Sequence edits in a minibinder against a DUF86 domain-containing protein

The site on this DUF86 domain-containing protein from Epsilonproteobacteria posed a mixed chemical problem. Exposed aromatic and aliphatic side chains lay among arginines, lysines and carboxylates, so a binder had to cover nonpolar surface while leaving the neighbouring charges paired or solvated.

Target sequence: MECIMNNTLFEMIRLYKEIEKSACIDFEDLRKKNLDEKFFEDYNNIRIVNSFLFNFSKLQDKIGSKLFKKFLYELQEIDSFEVSMIEILNILEKLNILQIDEWQRLREIRNILAHEYTYDLNERIENIQIAMEGFTFLQKILNRIEKKANETLKR

Starting binder sequence: DDEDDEEMEEILQKGIALALEQGVSPKVIKKILKENDASDAAATLLYIGKHKYYAKQMGIEFDEEEYFQ

The predicted pose of the binder on its target:
Amino acid sequence: MECIMNNTLFEMIRLYKEIEKSACIDFEDLRKKNLDEKFFEDYNNIRIVNSFLFNFSKLQDKIGSKLFKKFLYELQEIDSFEVSMIEILNILEKLNILQIDEWQRLREIRNILAHEYTYDLNERIENIQIAMEGFTFLQKILNRIEKKANETLKR
Amino acid sequence: DDEDDEEMEEILQKGIALALEQGVSPKVIKKILKENDASDAAATLLYIGKHKYYAKQMGIEFDEEEYFQ
Repeated sequence: MECIMNNTLFEMIRLYKEIEKSACIDFEDLRKKNLDEKFFEDYNNIRIVNSFLFNFSKLQDKIGSKLFKKFLYELQEIDSFEVSMIEILNILEKLNILQIDEWQRLREIRNILAHEYTYDLNERIENIQIAMEGFTFLQKILNRIEKKANETLKR
Repeated sequence: DDEDDEEMEEILQKGIALALEQGVSPKVIKKILKENDASDAAATLLYIGKHKYYAKQMGIEFDEEEYFQ
């Protein structure tokens, strides 16, 4: 009897790693540049930032709304998808997937990015830098989930 | 979870508002809302709206129809 229980989880991880790779291309381009007034005078740089923020926000939302629950369900840490986000985060912290305050900071970043678009140069730079730092945490969370899933659910 | 759903709905409404403010056609907005879940719709509307916002500041046209193709 073949085990097929984890195909959807690993497919989800694969799909979300594709989004992470797309964001990472833009992240690496941004790291090479000075974020100053001249940076924002080049529309190609604005395209890179906008693409990065899009993929970052999309990745964070999918991880939080779908991957966490699917991951814990397949690990048999939860038996229902009606479990609160607080309980999910407590379990993920016990599994060393994330720190809860780290995740709450990522949610704050998402809200900042959704509520503000601005001509204020300093504010734009700060938002981009905060998102870039948040992206590294998000990469770590995704990699830890992948590692734990492989160790626990593959033969 | 009701709290995460409320936050996502608020973000989605911000995306709709930005898109409308920046002149994204209601036809495009409706298509995005119909073809995507709330999270993807919000991200897409914010992306298109912000692109139009910054493109206008630089005198560059951004065609939201190209996003679908």

All structures and effects on binding described here were predicted by computation, and none was measured experimentally. Each candidate was made from the parent sequence, meaning the best design at that point. Edited residues always belong to the 69-residue binder, and their partners are marked as the target's.

1. The first candidate changed Ile60 to Leu, at a loop position resting against target Tyr43. No appreciable effect on binding was expected, and the parent sequence was kept. Leucine met the same ring, suggesting that either isomer could cover it.

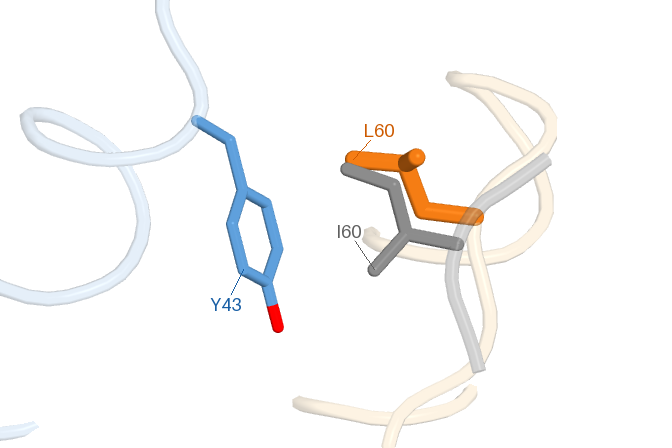
Ile60 to Leu beside target Tyr43, with the old side chain in gray, the new one in orange and the target residue in blue. In every panel, a dashed line is a polar contact in that particular model; a bond that most other predictions lack is treated as absent in the text.

2. Asp4 to His and Glu7 to Arg replaced two helix 1 carboxylates paired with target Arg107, while Ala43 to Ile enlarged a helix 3 residue touching target Phe54. The combination was expected to hurt greatly. No reliable bound arrangement emerged, although exchanging an arginine's acidic partners for a neutral and a positive side chain was a plausible cause.

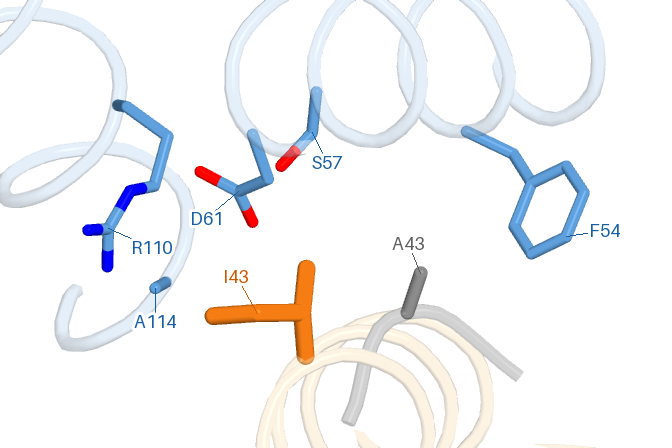
Ala43 to Ile among target Phe54, Ser57, Asp61, Arg110 and Ala114.

3. Glu21 to Phe replaced a helix 1 residue that hydrogen-bonded to target Tyr117. This single edit was expected to hurt severely. The binder could not be placed with confidence, so the loss of that polar contact remained only a possible explanation.

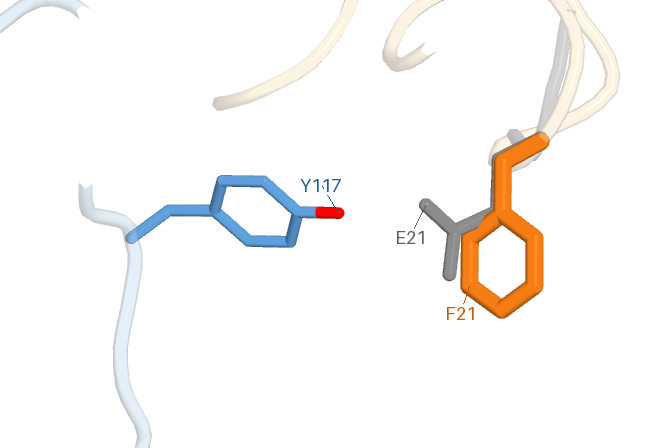
Glu21 to Phe, overlaid on the parent structure near target Tyr117.

4. In helix 1, Met8 to Phe altered a side chain lying against target Asp61. The edit was expected to help, and the candidate became the parent sequence. The ring reached target Ser65 as well as Asp61, perhaps covering more surface. Binder Asp37 and Ser39 redirected their polar contacts to target Lys62, and binder Asp4 lost its salt bridge to target Arg107.

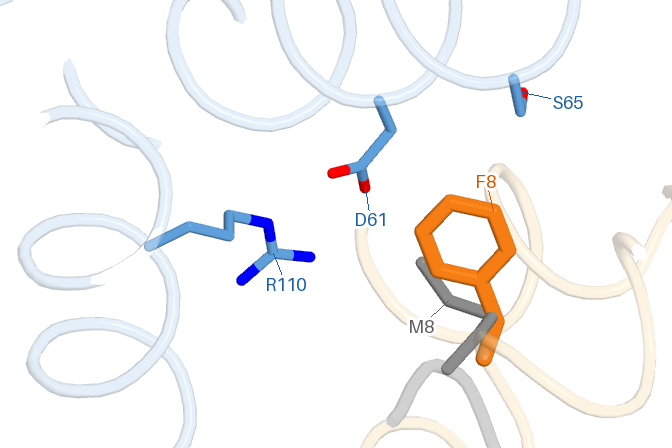
Met8 to Phe with target Asp61, Ser65 and Arg110.

5. Tyr47 to Phe, in helix 3 against target Asn50 and Phe54, was paired with Glu66 to Asn, in a loop without a stable target partner. Together they were expected to hurt greatly. Phe47 kept both neighbours, binder Phe68 reached target Phe54, and binder Ser39 lost its hydrogen bond to target Lys62. These modest changes did not explain the result.

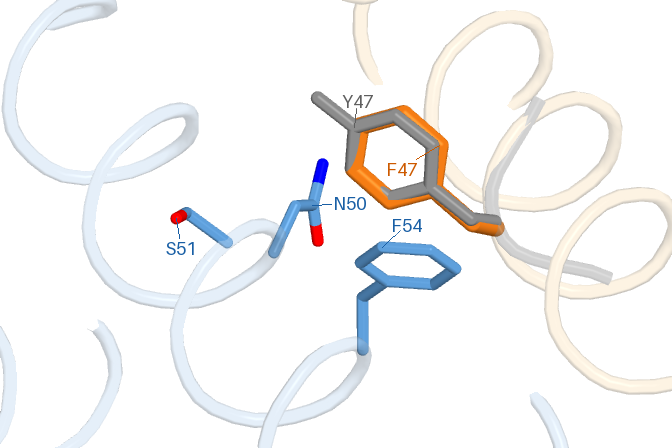
Tyr47 to Phe beside target Asn50, Ser51 and Phe54.

6. Helix 3 received Leu46 to Met, Tyr47 to His and Tyr54 to Asp. Leu46 had touched target Ala114, and Tyr47 target Asn50 and Phe54. Tyr54 had lain against target Tyr117 and Arg124 and hydrogen-bonded to the target Thr118 backbone. The set was expected to hurt. Met46 only grazed its partner, His47 kept both neighbours, and Asp54 touched target Ile46, hydrogen-bonded to target Asn50 and paired with target Arg124. The new polar contacts apparently did not offset reduced packing and the loss of bonds to target Lys62.

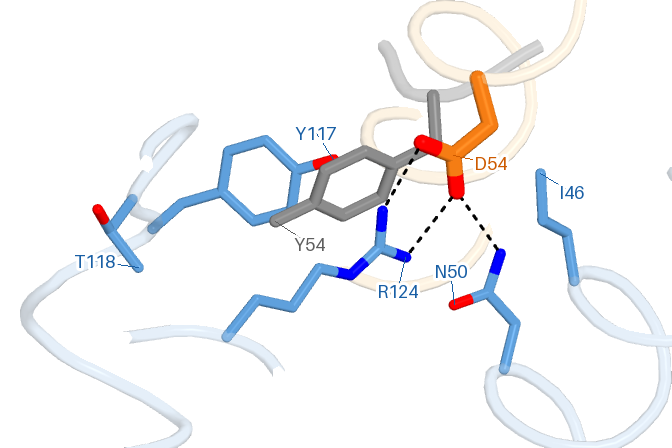
Tyr54 to Asp among target Ile46, Asn50, Tyr117, Thr118 and Arg124.

7. His51 to Ile and Met58 to Asn changed two helix 3 residues around target Tyr43. The histidine had hydrogen-bonded to it, and the methionine had covered target Glu41 through Tyr43. The prediction was that this would hurt badly. No dependable complex was obtained, but disturbing both polar and nonpolar contacts around one ring may have been responsible.

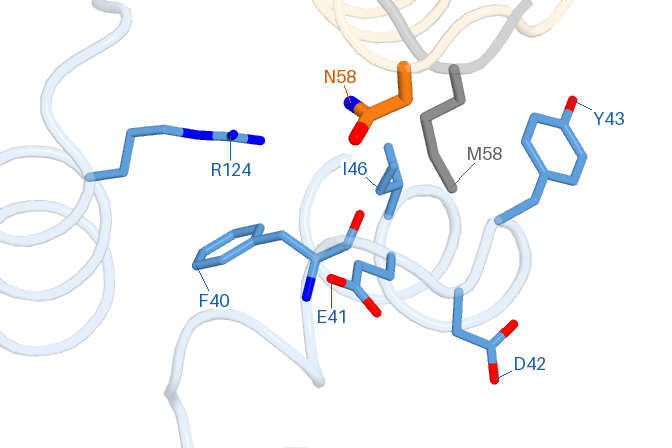
Met58 to Asn near target Phe40, Glu41, Asp42, Tyr43 and Ile46.

8. Ala43 to Leu was combined with Tyr47 to Phe. Both original residues touched target Phe54, and the tyrosine also met target Asn50. The pair was expected to help and was carried forward. Leu43 spanned target Phe54, Ser57 and Lys58, while Phe47 lay against target Leu53 and Phe54 and made a backbone hydrogen bond to target Asn50. Binder Asp4 also paired with target Arg107 and Arg110. Fuller nonpolar packing was a likely reason, although neither edit was tested alone.

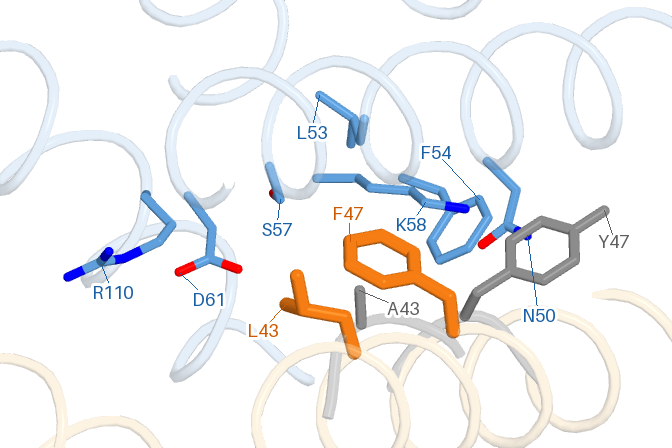
Ala43 to Leu and Tyr47 to Phe with target Asn50, Leu53, Phe54, Ser57 and Lys58.

9. Glu3 to Thr altered a helix 1 salt bridge to target Arg107, and Asp40 to Glu lengthened a helix 3 carboxylate paired with target Lys62 and close to target Asp61. Predicted binding was essentially unchanged, so neither was retained. Thr3 hydrogen-bonded to the arginine and Glu40 kept the lysine salt bridge. Reduced charge repulsion may have balanced the lost Glu3 charge and some lost packing by binder Leu43.

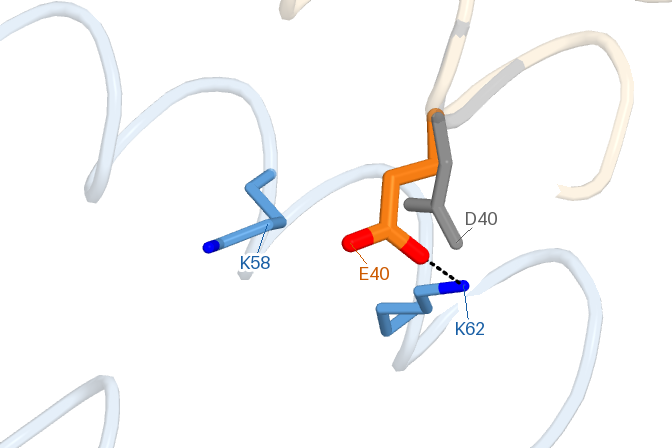
Asp40 to Glu beside target Lys58 and Lys62.

10. This candidate carried Glu35 to Met, Tyr54 to His and Ala55 to Ile. Glu35, in helix 2, had grazed target Met1. Tyr54 had engaged target Glu116, Thr118 and Arg124, and Ala55 had touched target Tyr43. The edits were expected to hurt substantially. Met35 found no lasting partner, His54 kept only the arginine contact, and Ile55 stayed on the target tyrosine. The binder shifted and lost helix 1 salt bridges, possibly because of missing hydrogen bonds at position 54 or added bulk at 55.

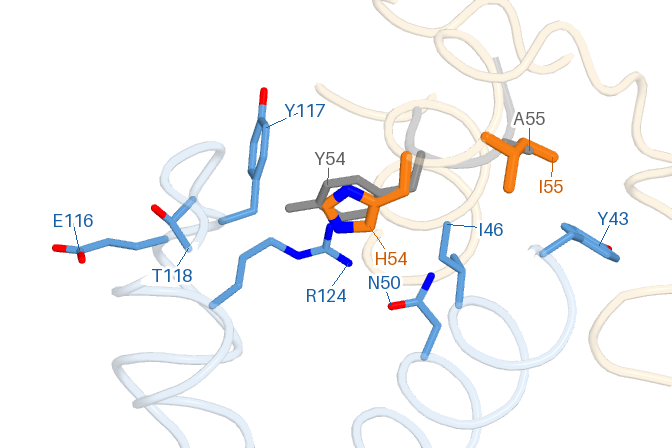
Tyr54 to His and Ala55 to Ile near target Tyr43, Glu116, Thr118 and Arg124.

11. Thr44 to Ser removed a methyl group from a helix 3 residue at the edge of target Phe54. It was expected neither to help nor to hurt, and the parent sequence stood. Serine made the same marginal contact, suggesting that the methyl contributed little.

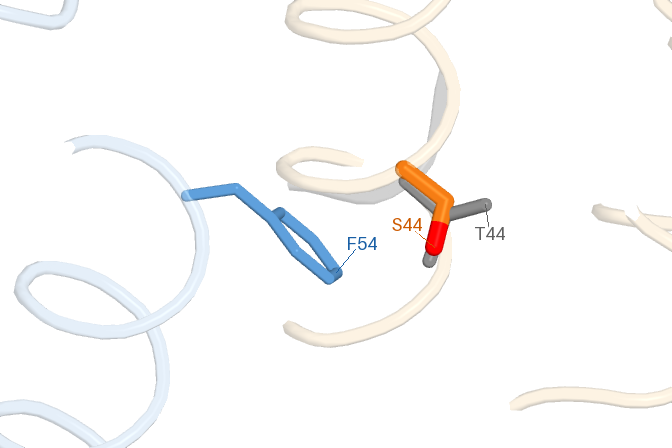
Thr44 to Ser next to target Phe54.

12. Phe47 to Ser replaced the ring lying against target Leu53 and Phe54. On its own, the edit was expected to hurt greatly. Serine hydrogen-bonded to target Asn50 and still touched target Phe54, but no longer reached target Leu53. A small polar group probably could not replace the ring's buried surface.

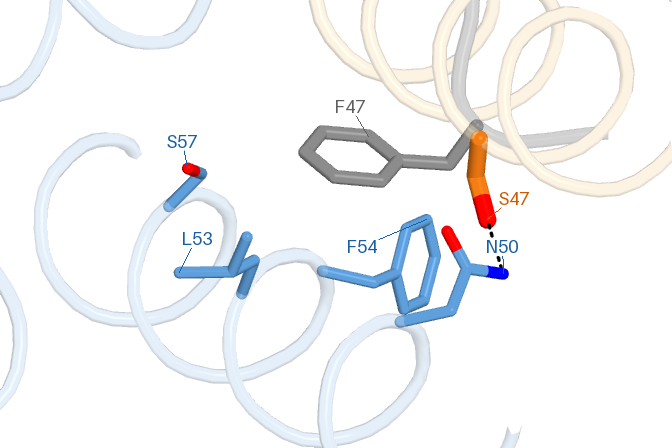
Phe47 to Ser among target Asn50, Leu53, Phe54 and Ser57.

13. Asp40 to Tyr replaced a salt-bridge partner of target Lys62, and Tyr54 to Trp replaced the phenol that hydrogen-bonded to target Glu116 and Thr118. These edits were expected to hurt severely. Tyr40 lay along target Lys58 and Lys62, and Trp54 met target Ile46, Tyr119 and Arg124. The added packing seemingly failed to repay the polar bonds lost at both positions.

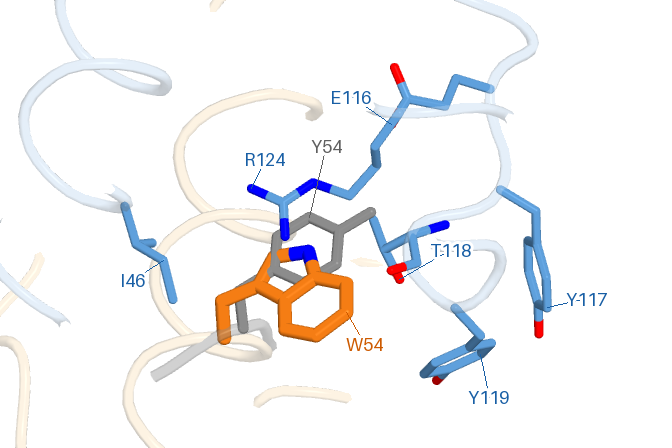
Tyr54 to Trp with target Ile46, Glu116, Thr118, Tyr119 and Arg124.

14. Asn36 to Thr, at a loop position with no persistent target contact, accompanied Thr44 to Asn, at the edge of target Phe54, and Met58 to Tyr, over target Glu41 through Tyr43. Little change in binding was expected, and the edits were dropped. Thr36 stayed free, Asn44 settled against target Phe54, and Tyr58 covered target Glu41, Tyr43 and Ile46 while bonding to the target Phe40 backbone. Hydrogen bonds lost by binder His51 and Tyr54 may have cancelled these gains.

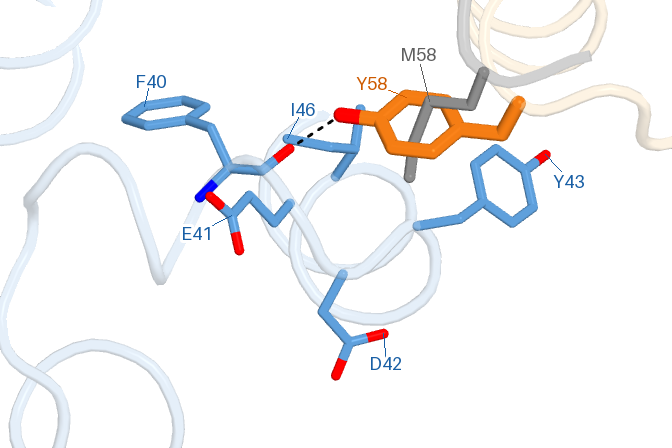
Met58 to Tyr beside target Phe40, Glu41, Asp42, Tyr43 and Ile46.

15. Phe8 to Met, at a position touching target Asp61 and Arg110, came with Thr44 to Ser, bordering target Phe54, and Glu66 to Asn, which lacked a regular partner. The combination was expected to help and became the parent sequence. Contacts at the edited positions hardly changed, but binder Phe47 reached target Ser57 and binder Phe68 met target Phe54. The benefit may therefore have been indirect. Thr44 to Ser alone had been neutral, and the other two edits could not be separated.

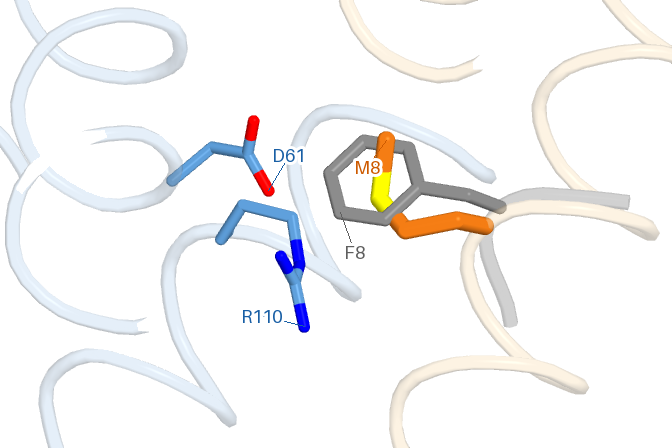
Phe8 to Met near target Asp61 and Arg110.

16. Tyr54 to Asn and Ala55 to Phe moved aromatic bulk one position along helix 3. The tyrosine had hydrogen-bonded to target Thr118 and Arg124, and the alanine had lightly brushed target Tyr43. The exchange was expected to hurt greatly. Asn54 touched only target Ile46, while Phe55 covered target Tyr43, Ile46 and Arg47. Binder His51 lost its hold on target Tyr43, so competition from the new ring may have compounded the loss of Tyr54.

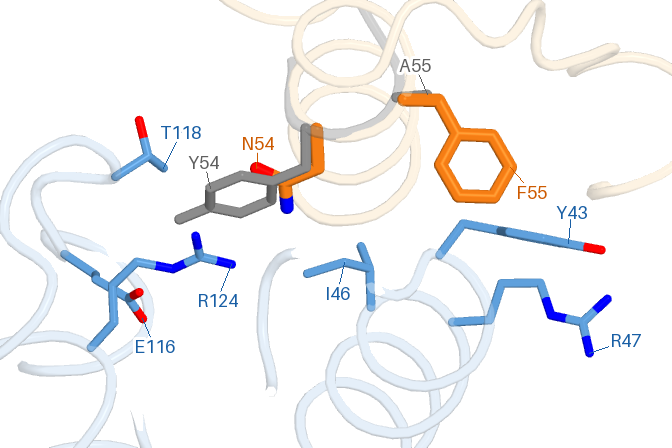
Tyr54 to Asn and Ala55 to Phe among target Tyr43, Ile46, Arg47, Thr118 and Arg124.

17. Asp4 to Glu, His51 to Tyr and Phe68 to Met changed, respectively, a partner of target Arg107, a ring against target Tyr43 and Arg47, and a loop residue on target Phe54. They were expected to hurt. Glu4 kept the salt bridge and Tyr51 extended to target Ile46 and Asn50, but Met68 made no stable contact. That loss, with a broken salt bridge between binder Lys50 and target Glu116, may have outweighed the extra packing.

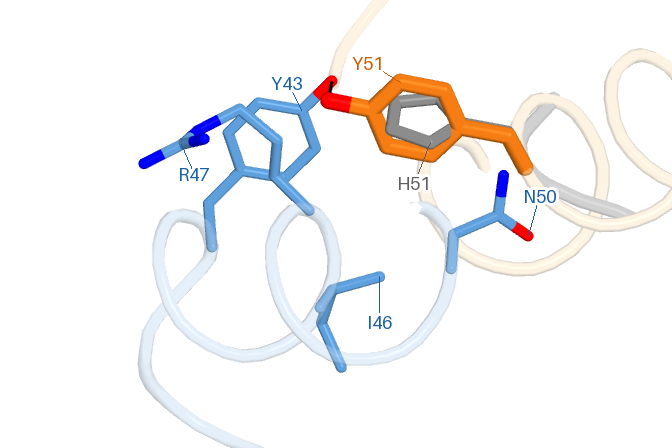
His51 to Tyr with target Tyr43, Ile46, Arg47 and Asn50.

Candidate 15 was the best design overall, with a confidently modelled interface and far better predicted binding than the start. It carried Ala43 to Leu, Thr44 to Ser, Tyr47 to Phe and Glu66 to Asn, position 8 having returned to methionine.

Final binder sequence: DDEDDEEMEEILQKGIALALEQGVSPKVIKKILKENDASDAALSLLFIGKHKYYAKQMGIEFDEENYFQ

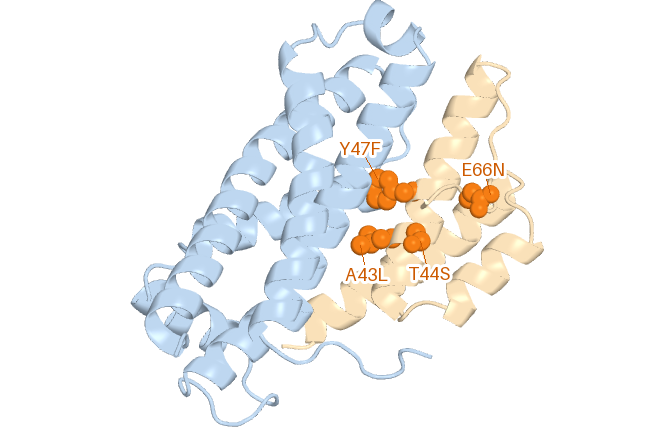
The final complex, with the target in pale blue, the binder in pale orange and side chains that differ from the start as orange spheres.

The predictions favored a nonpolar centre flanked by polar contacts. Binder Leu43 and Phe47, joined by Phe68, covered the region around target Phe54. Carboxylates at binder positions 3, 4 and 7 faced target Arg107 and Arg110, and those at 37 and 40 faced target Lys62. Farther along helix 3, Lys50 paired with target Glu116, His51 and Met58 surrounded target Tyr43, and Tyr54 offered both a ring for target Arg124 and a hydroxyl for the target Thr118 backbone.

The predictions disfavored serine at binder position 47 and phenylalanine at 21. Every candidate that replaced Tyr54 or His51, enlarged Ala55 or removed the acids at 4 and 7 also fared worse, although none isolated those edits. Positions 44 and 60 tolerated conservative changes. Other preferences depended on context: Phe47 with Asn66 was expected to hurt greatly in a binder that still had Ala43, yet both belonged to the best design alongside Leu43, which argued for choosing the side chains around target Phe54 together.